Mutating a nanobody against a biotin/lipoyl attachment domain

The target was a biotin/lipoyl attachment domain and single hybrid motif domain-containing protein from Rhabditida, possibly just one domain of it.

Target sequence: MTSSTTEISNNIKSFTILSPKPGRIENIKVKKGDLVNEGQELIVIQTMKMQNSLFAIKNGKVKNVNCKVGDTVGEGEILIEIE

Starting nanobody, numbered sequentially along the chain: QVQLVETGGGLVQPGGSLRLSCTASGFTLSDYYNRWVRQAPGKGLEWLSGISPRGGYTTYADSVKGRFTISRDNAKNTLYLQMNSLQPDDTAVYFCAAIELVRLGDNQYQQSMEYWGQGTQVTVSS

This is the structural model for those sequences.
Amino acid sequence: MTSSTTEISNNIKSFTILSPKPGRIENIKVKKGDLVNEGQELIVIQTMKMQNSLFAIKNGKVKNVNCKVGDTVGEGEILIEIE
Amino acid sequence: QVQLVETGGGLVQPGGSLRLSCTASGFTLSDYYNRWVRQAPGKGLEWLSGISPRGGYTTYADSVKGRFTISRDNAKNTLYLQMNSLQPDDTAVYFCAAIELVRLGDNQYQQSMEYWGQGTQVTVSS
């Protein structure tokens, strides 16, 4: 196998979910301590025209939820930390 | 300017096959984590499959494992979903998405920018 030492998906130990756009937190599907699987819906953000669902990219455990329903968040704001 | 476009949806009989395509413009798809998601009538979004940046790792939801195959042609900047053994319950709008992963170091990443297509309808009906 000729995989690079920089292979992202094979070596992710933890990841942080950032808001991709400005918006308001509409729903939070997880809480600290929850086990999550890749593809699991974590949080829903209401943007100007539509809701954006954010999904886990890897299995893990919720380390922190850094927001609450109703919060206004900016692009790049930390929402959820997964270990 | 930046865009994902799904094509290949349509009407197919139960047991049939269909290949969806998702072509990116304005950015390089293989620099991103890519996924397919669907939404059946009256239902929420269901994640189906993901493919890593560079394509070294693919994953599937249990509901489609063995029937659906994700792949990417980097030269064409196009993501594919091969769907076999389709059944009426597979009827949905299918979306592709590209997710930016920003490296912080020490195998730690941030999931940040997302691009989504507008979806393509797949209808499985006799």

All structures and binding effects here were computed rather than measured, and may be mistaken.

The first mutant, Q108S, shortened a glutamine in the binder's CDR3 loop that only grazed target Ser14. Its predicted effect on binding was an improvement. Ser108 lay against Ser14 and hydrogen-bonded to it, although binder Asn107 lost its packing with target Asn11 and Lys13. The short side chain probably placed its hydroxyl well for that bond. This mutant became the incumbent, the best design so far and the base for further mutations.

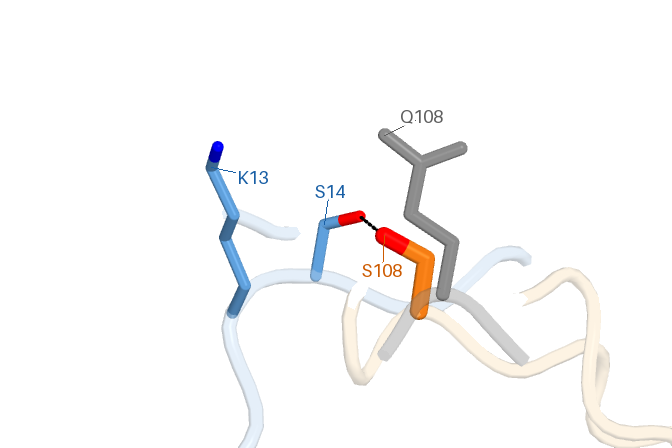
Q108S beside target Lys13 and Ser14, with the old side chain in gray, the new one in orange and target residues in blue. Throughout, dashed lines are the polar contacts of just the one model drawn; the discussion ignores those that don't recur across predictions.

S108Y replaced that serine, the partner of target Ser14, with tyrosine. Against the incumbent, the mutant lost heavily on predicted affinity. No reliable bound structure emerged, so crowding by the large ring could only be suspected. Ser108 stayed.

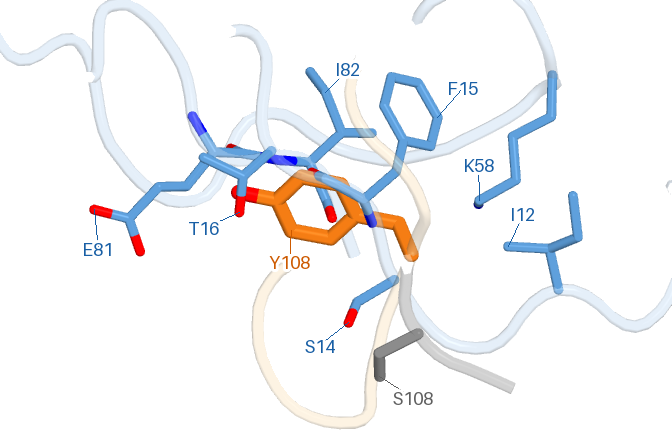
S108Y overlaid on the earlier pose, near target Ile12, Ser14 and Thr16.

P53T, N107E and Y109M came together. In CDR2, Pro53 rested on target Ile8. In CDR3, Asn107 paired its backbone with target Lys13, while Tyr109 did so with target Ser14 and Thr16 and touched Ile12. In modelled binding, the mutant was improved.

Thr53 hardly reached the target. Glu107 formed a salt bridge with target Lys13, as binder Asp106 lost its own, and added backbone pairing with Ser14. Met109 kept the backbone bonds and nestled among target Ile8, Ile12 and Phe15, while binder Ser108 lost its hydrogen bond. Both the charge pairing and a flexible side chain on a hydrophobic patch could have helped, but neither was isolated. All three mutations were carried forward.

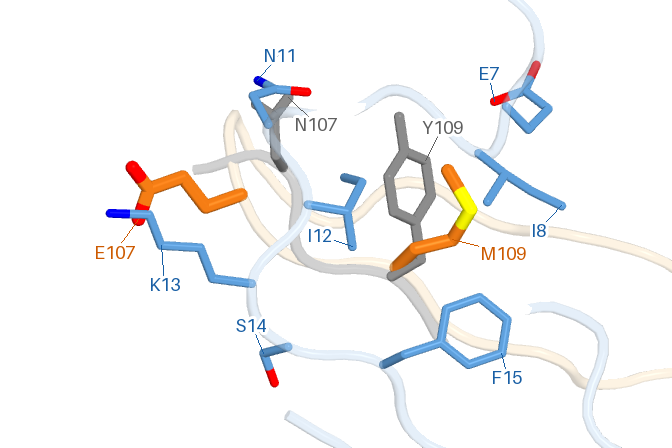
Y109M and N107E with target Ile8, Ile12, Lys13 and Phe15.

D106T and S112Q altered an aspartate with a backbone hydrogen bond to target Asn11 and a serine lying against target Leu18. Predicted binding worsened. Thr106 only brushed target Asn11 and Ile12, and Gln112 reached nothing beyond Leu18. Losing the bond, or a negative charge near target Lys13, may have been the cost. Neither mutation was kept.

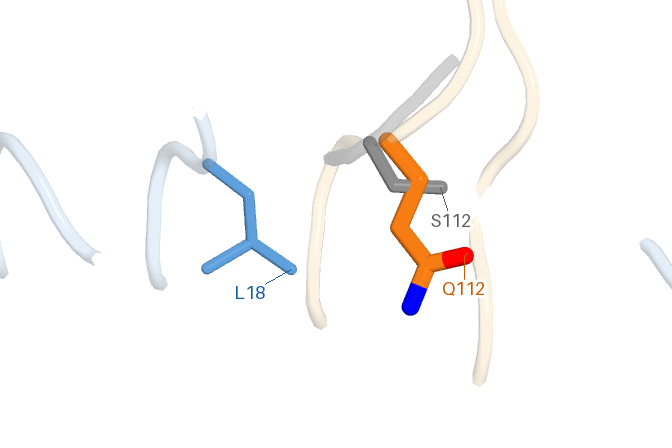
S112Q next to target Leu18.

E107S and Q111P removed the salt-bridge partner of target Lys13 and a deeply engaged glutamine. Binder Gln111 touched target Phe15, Ile17 and Ile57, paired its backbone with Thr16 and Leu18, and hydrogen-bonded to the backbone of Phe55. The prediction was a severe impairment, with no trustworthy complex, and the pair was dropped. Proline lacks the amide hydrogen used in strand pairing, which made it a plausible culprit, though the lost charge could also have mattered.

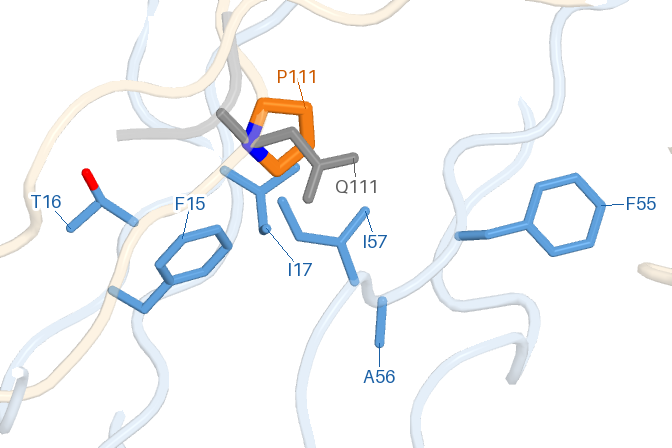
Q111P overlaid on the earlier pose, among target Phe15, Thr16, Ile17 and Phe55.

S108Q and S112F changed two serines, the first now only skimming target Ile12 and Ser14, the second touching target Leu18. This mutant beat the incumbent on predicted affinity. The restored Gln108 leaned on Ser14, while Phe112 spread across target Leu18, Ser19, Pro20, Glu75 and Gly76. Because serine had earlier been preferred at 108, the surface buried by the ring seemed the likelier source of the gain, though it was not tested alone. Both mutations entered the incumbent.

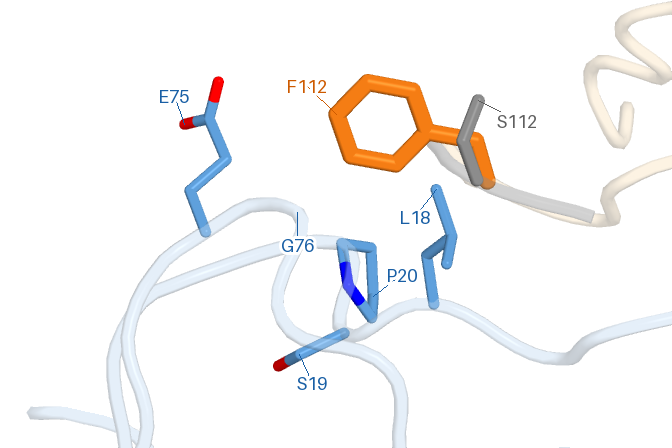
S112F with target Leu18, Ser19, Pro20, Glu75 and Gly76.

T53P, F112S and M113E replaced a threonine by then hydrogen-bonded to target Glu7, the ring covering target Leu18 and Pro20, and a methionine at the fringe of target Pro20 and Glu75. In computed binding, the mutant was impaired. Pro53 lost the bonds to Glu7, Ser112 retained only Leu18, and Glu113 put a negative charge near Glu75. New contacts between binder Arg54 and target Thr5 apparently did not compensate, and the incumbent stood.

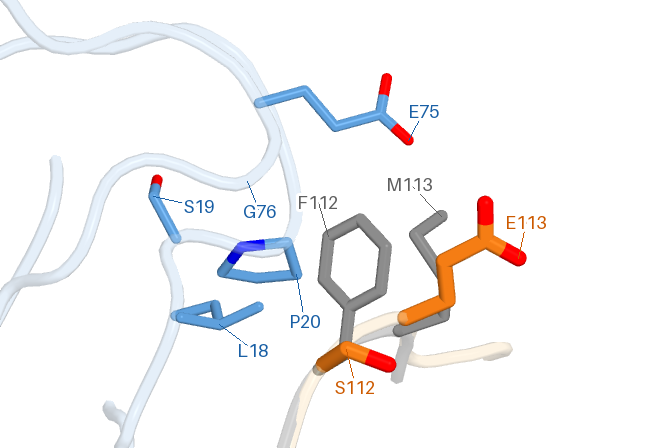
F112S and M113E near target Leu18, Pro20 and Glu75.

Y33K and M109F followed. Tyr33, in CDR1, hydrogen-bonded to target Glu38 and lay against Ile57, while binder Met109 sat among target Ile8, Ile12 and Phe15. Predicted binding worsened sharply, and the mutant, which could not be placed with confidence, was discarded. Lysine might have complemented the glutamate but lacked the flat packing face of tyrosine, and phenylalanine may have been too rigid for the space around methionine.

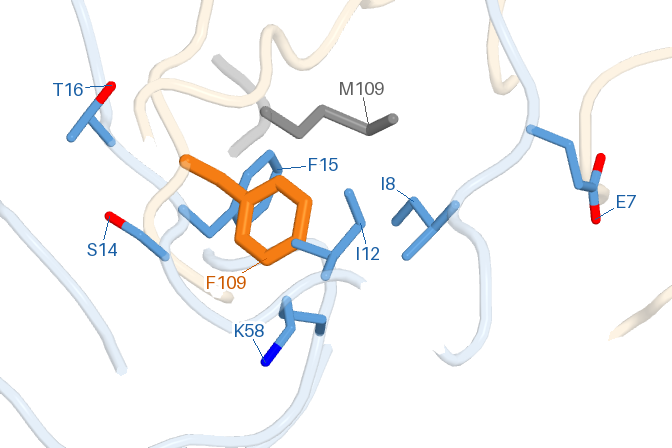
M109F overlaid on the earlier pose, near target Ile8, Ile12 and Phe15.

Y32L, Y33R and R35Y rewrote CDR1, where Tyr32 touched target Thr5, Tyr33 engaged target Glu38 and Ile57, and Arg35 lay on target Phe55. The expected effect on binding was a large impairment, and none was retained. No dependable structure showed why. A positive residue at 33 had again fared badly, suggesting that charge could not stand in for the tyrosine, but other mutations accompanied it both times.

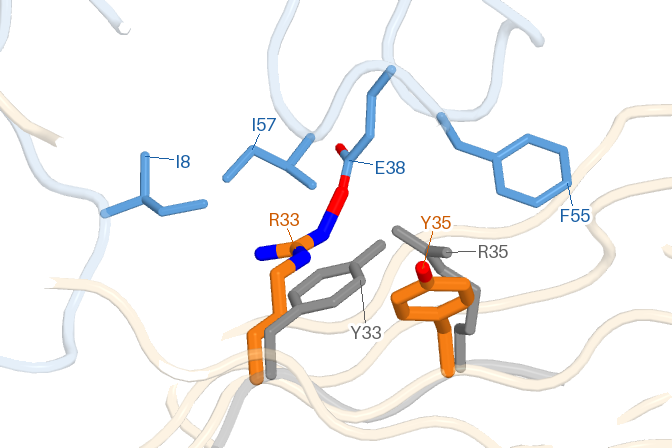
Y33R and R35Y with target Ile8, Glu38, Phe55 and Ile57.

E107R reversed the charge facing target Lys13, and F112Y added a hydroxyl to the ring over target Leu18 and Pro20. The mutant lost to the incumbent on predicted affinity. Arg107 preserved the backbone pairing but set its positive charge beside the lysine. Tyr112 hydrogen-bonded to target Glu75 and let go of Ser19, and packing elsewhere thinned, including that of binder Met109 on target Ile8. Repulsion was a reasonable explanation, although the tyrosine could have contributed.

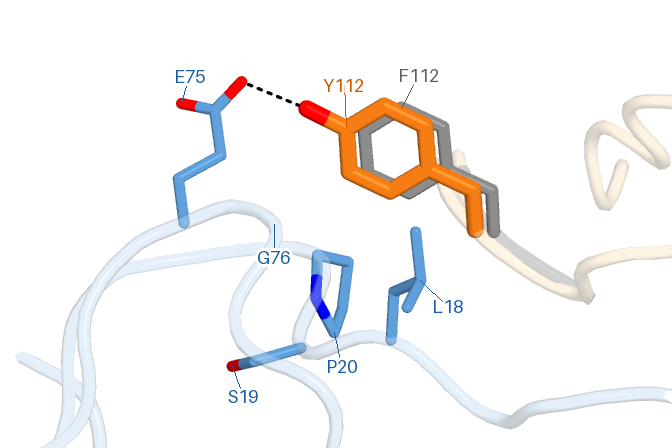
F112Y beside target Leu18, Ser19, Pro20 and Glu75.

Y57F and Q111S changed a CDR2 tyrosine that scarcely met target Glu7 and the glutamine lodged among target Phe15, Ile17 and Ile57. In modelled binding, the mutant was greatly impaired, and it was set aside without a credible bound arrangement. Serine, unlike proline, could still pair its backbone, so the result hinted that the long side chain of Gln111 mattered too, provided the change at binder position 57 was minor.

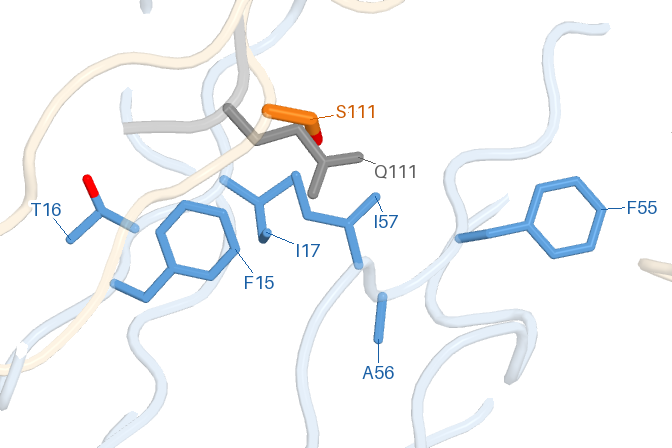
Q111S overlaid on the earlier pose, among target Phe15, Ile17, Phe55 and Ile57.

L101Y and F112Y put two tyrosines into CDR3. Leu101 had contacted target Ile8, Phe15 and Ile57 and paired its backbone with Thr6, while binder Phe112 covered the patch around target Pro20. Predicted binding fell steeply, leaving the complex uncertain and the incumbent unchanged. F112Y had appeared in a milder loss, so a bulky, partly polar ring in the leucine's hydrophobic site was the stronger suspect.

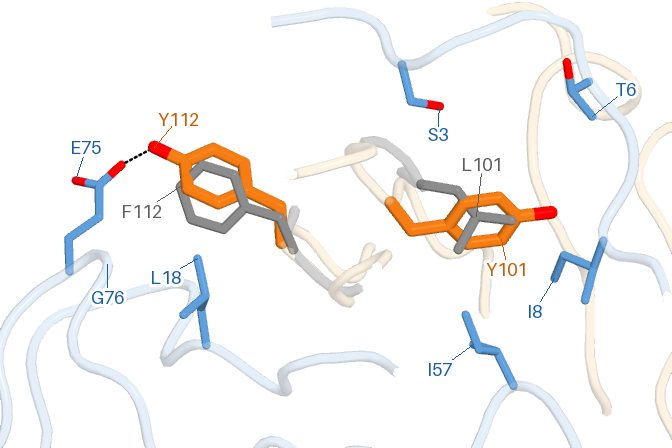
L101Y and F112Y with target Ile8, Leu18, Ile57 and Glu75.

S52Y and T53P replaced neighbouring CDR2 residues that both hydrogen-bonded to target Glu7. The prediction was an improvement in binding. Tyr52 settled against target Ile8 and Glu38 and hydrogen-bonded to the backbone of Ile57, whereas binder Pro53 made no lasting contact. The tyrosine's reach and packing plausibly outweighed the lost bonds, and proline may have stiffened the loop. The two were carried forward together.

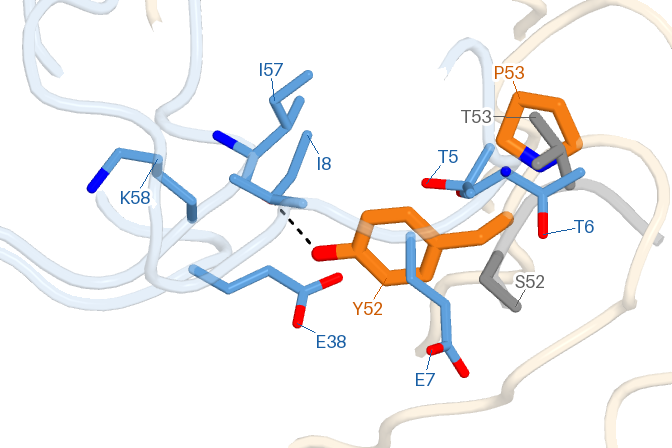
S52Y and T53P near target Glu7, Ile8, Glu38 and Ile57.

R103N exchanged a CDR3 arginine that merely brushed target Ile12. Against the incumbent, it lost on computed affinity. Asn103 had no persistent partner on the target, and the contacts did not explain the loss. An effect on loop shape or longer-range electrostatics was possible. Arg103 stayed.

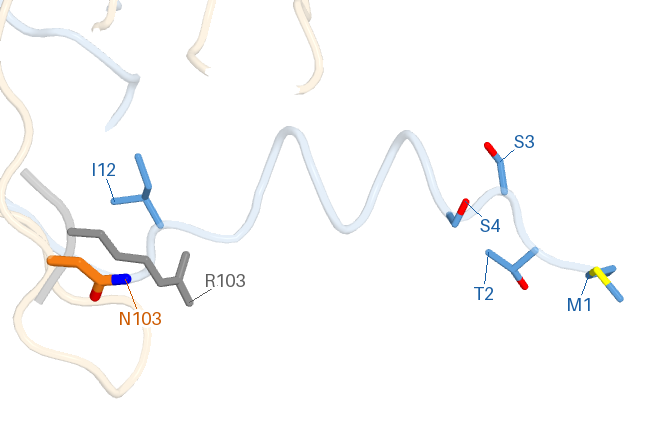
R103N with target Met1 through Ser4 and Ile12.

Y52S, E107S and F112S put serine in place of the tyrosine on target Ile8 and Glu38, the glutamate paired with target Lys13, and the ring around target Pro20. In predicted binding, the mutant was severely impaired, and it was rejected. No convincing complex was obtained. Serine was presumably too small to supply the packing and could not supply the charge, but each position's share was unknown.

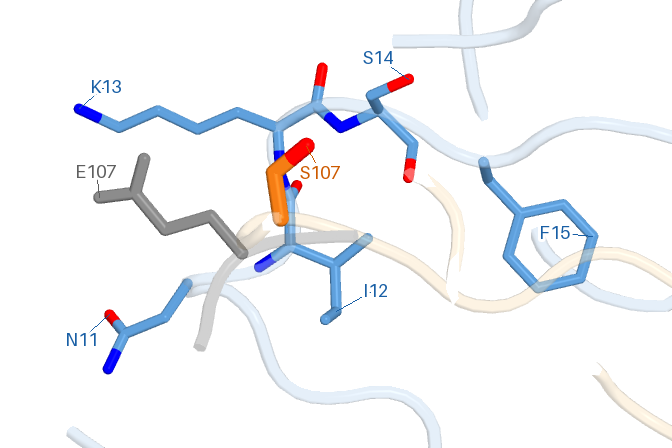
E107S overlaid on the earlier pose, beside target Asn11, Lys13 and Ser14.

Q110Y and F112Y altered two CDR3 residues that both rested on target Leu18. Modelled binding worsened, and neither was kept. Tyr110 extended to target Thr16, Tyr112 again traded contact with target Ser19 for a hydrogen bond to Glu75, and binder Met113 reached target Pro20. These contacts did not account for the decline. One possibility was that drawing hydroxyl groups out of water cost more than the new interactions returned.

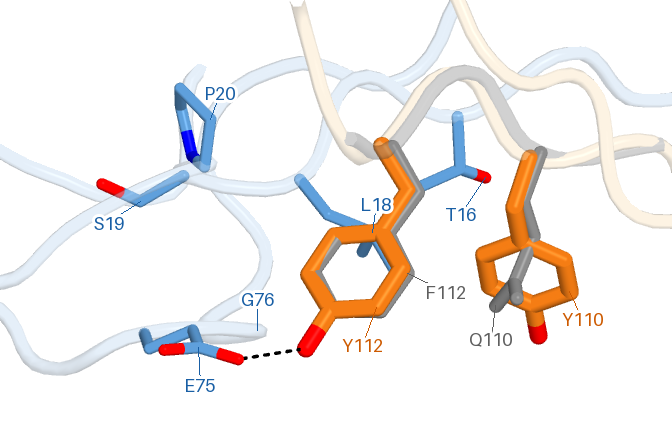
F112Y and Q110Y with target Thr16, Leu18, Pro20 and Glu75.

Y33L, R35F and R103G replaced the tyrosine on target Glu38 and Ile57, the arginine on target Phe55, and the arginine near target Ile12. The computed effect on binding was a large impairment, with no reliable placement on the target, so the incumbent remained. Leucine could not reproduce the hydrogen bond to Glu38, and glycine may have loosened CDR3, though neither effect could be separated from the change at 35.

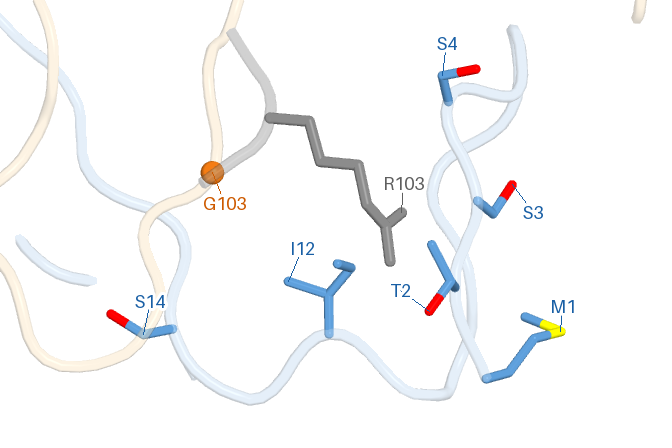
R103G overlaid on the earlier pose, near target Met1 through Ser4, Ile12 and Ser14.

P53H changed only the CDR2 proline, which had no stable contact with the target. The mutant fell far behind the incumbent on predicted affinity. His53 found no steady partner either, but binder Tyr33 and Tyr52 lost their packing against target Glu38, and binder Leu101 left target Phe15. Framework Val37 gained contact with target Phe55. The damage therefore seemed indirect, perhaps because the bulky histidine shifted nearby residues in a way that proline and threonine had not.

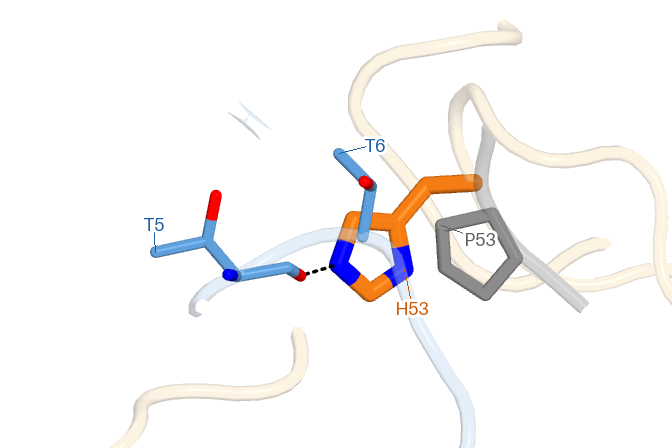
P53H near target Thr5 and Thr6.

R103E and F112S reversed the charge near target Ile12 and removed the ring spanning target Leu18, Pro20 and Gly76. In computed binding, the mutant was heavily impaired, and it was not adopted. Glu103 held no contact, Ser112 touched only target Leu18, and binder Gln111 slipped off target Ile57. Both mutations could have contributed, given the earlier loss with R103N and the surface left uncovered by serine.

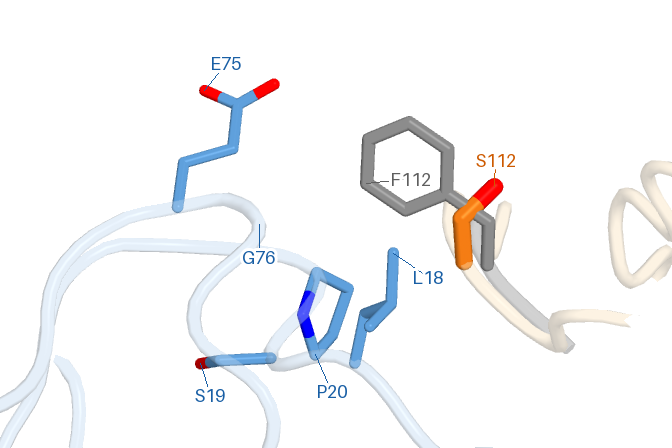
F112S with target Leu18, Ser19, Pro20, Glu75 and Gly76.

The best design overall was the incumbent established by S52Y and T53P. Its modelled interface was confident, and its predicted binding was far better than that of the starting nanobody. Because positions 53 and 108 had reverted, it differed from the start only by S52Y, N107E, Y109M and S112F.

Final sequence: QVQLVETGGGLVQPGGSLRLSCTASGFTLSDYYNRWVRQAPGKGLEWLSGIYPRGGYTTYADSVKGRFTISRDNAKNTLYLQMNSLQPDDTAVYFCAAIELVRLGDEQMQQFMEYWGQGTQVTVSS

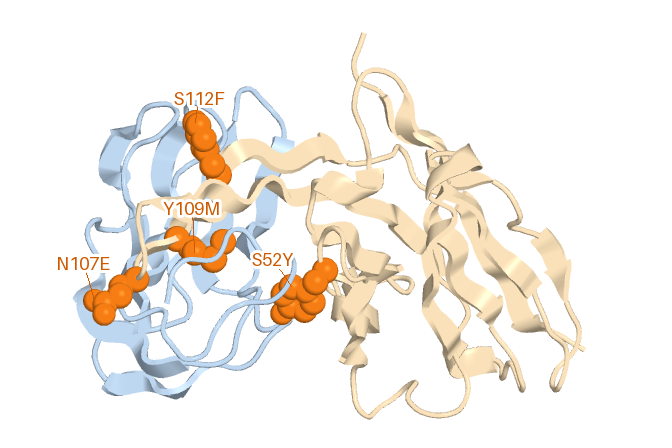
The whole final complex, with the target in pale blue, the binder in pale orange and side chains that differ from the start as orange spheres.

The predictions favored a binder whose CDR3 paired like an extra strand along target Lys13 to Leu18, through the backbones of positions 107, 109 and 111. Along it they favored an acidic residue at 107 facing target Lys13, a flexible hydrophobic one at 109 against target Ile8, Ile12 and Phe15, and glutamine at 111 reaching the backbone of target Phe55. A plain aromatic ring at 112 suited the surface around target Leu18 and Pro20, and leucine at 101 suited target Phe15 and Ile57. Outside CDR3, tyrosines at 33 and 52 combined packing with hydrogen bonds around target Glu38 and Ile57, supported by binder Thr59, while binder Arg35, Leu45, Trp47 and Trp116 surrounded target Phe55.

Single mutations argued against tyrosine at 108, histidine at 53 and asparagine at 103, the last two at positions with little direct contact. With less certainty, because the mutations came in groups, the predictions also disfavored like charges beside target Lys13 or Glu75, proline or serine at binder position 111, tyrosine at 101, replacing Tyr33, and shrinking Phe112 or adding a hydroxyl to it.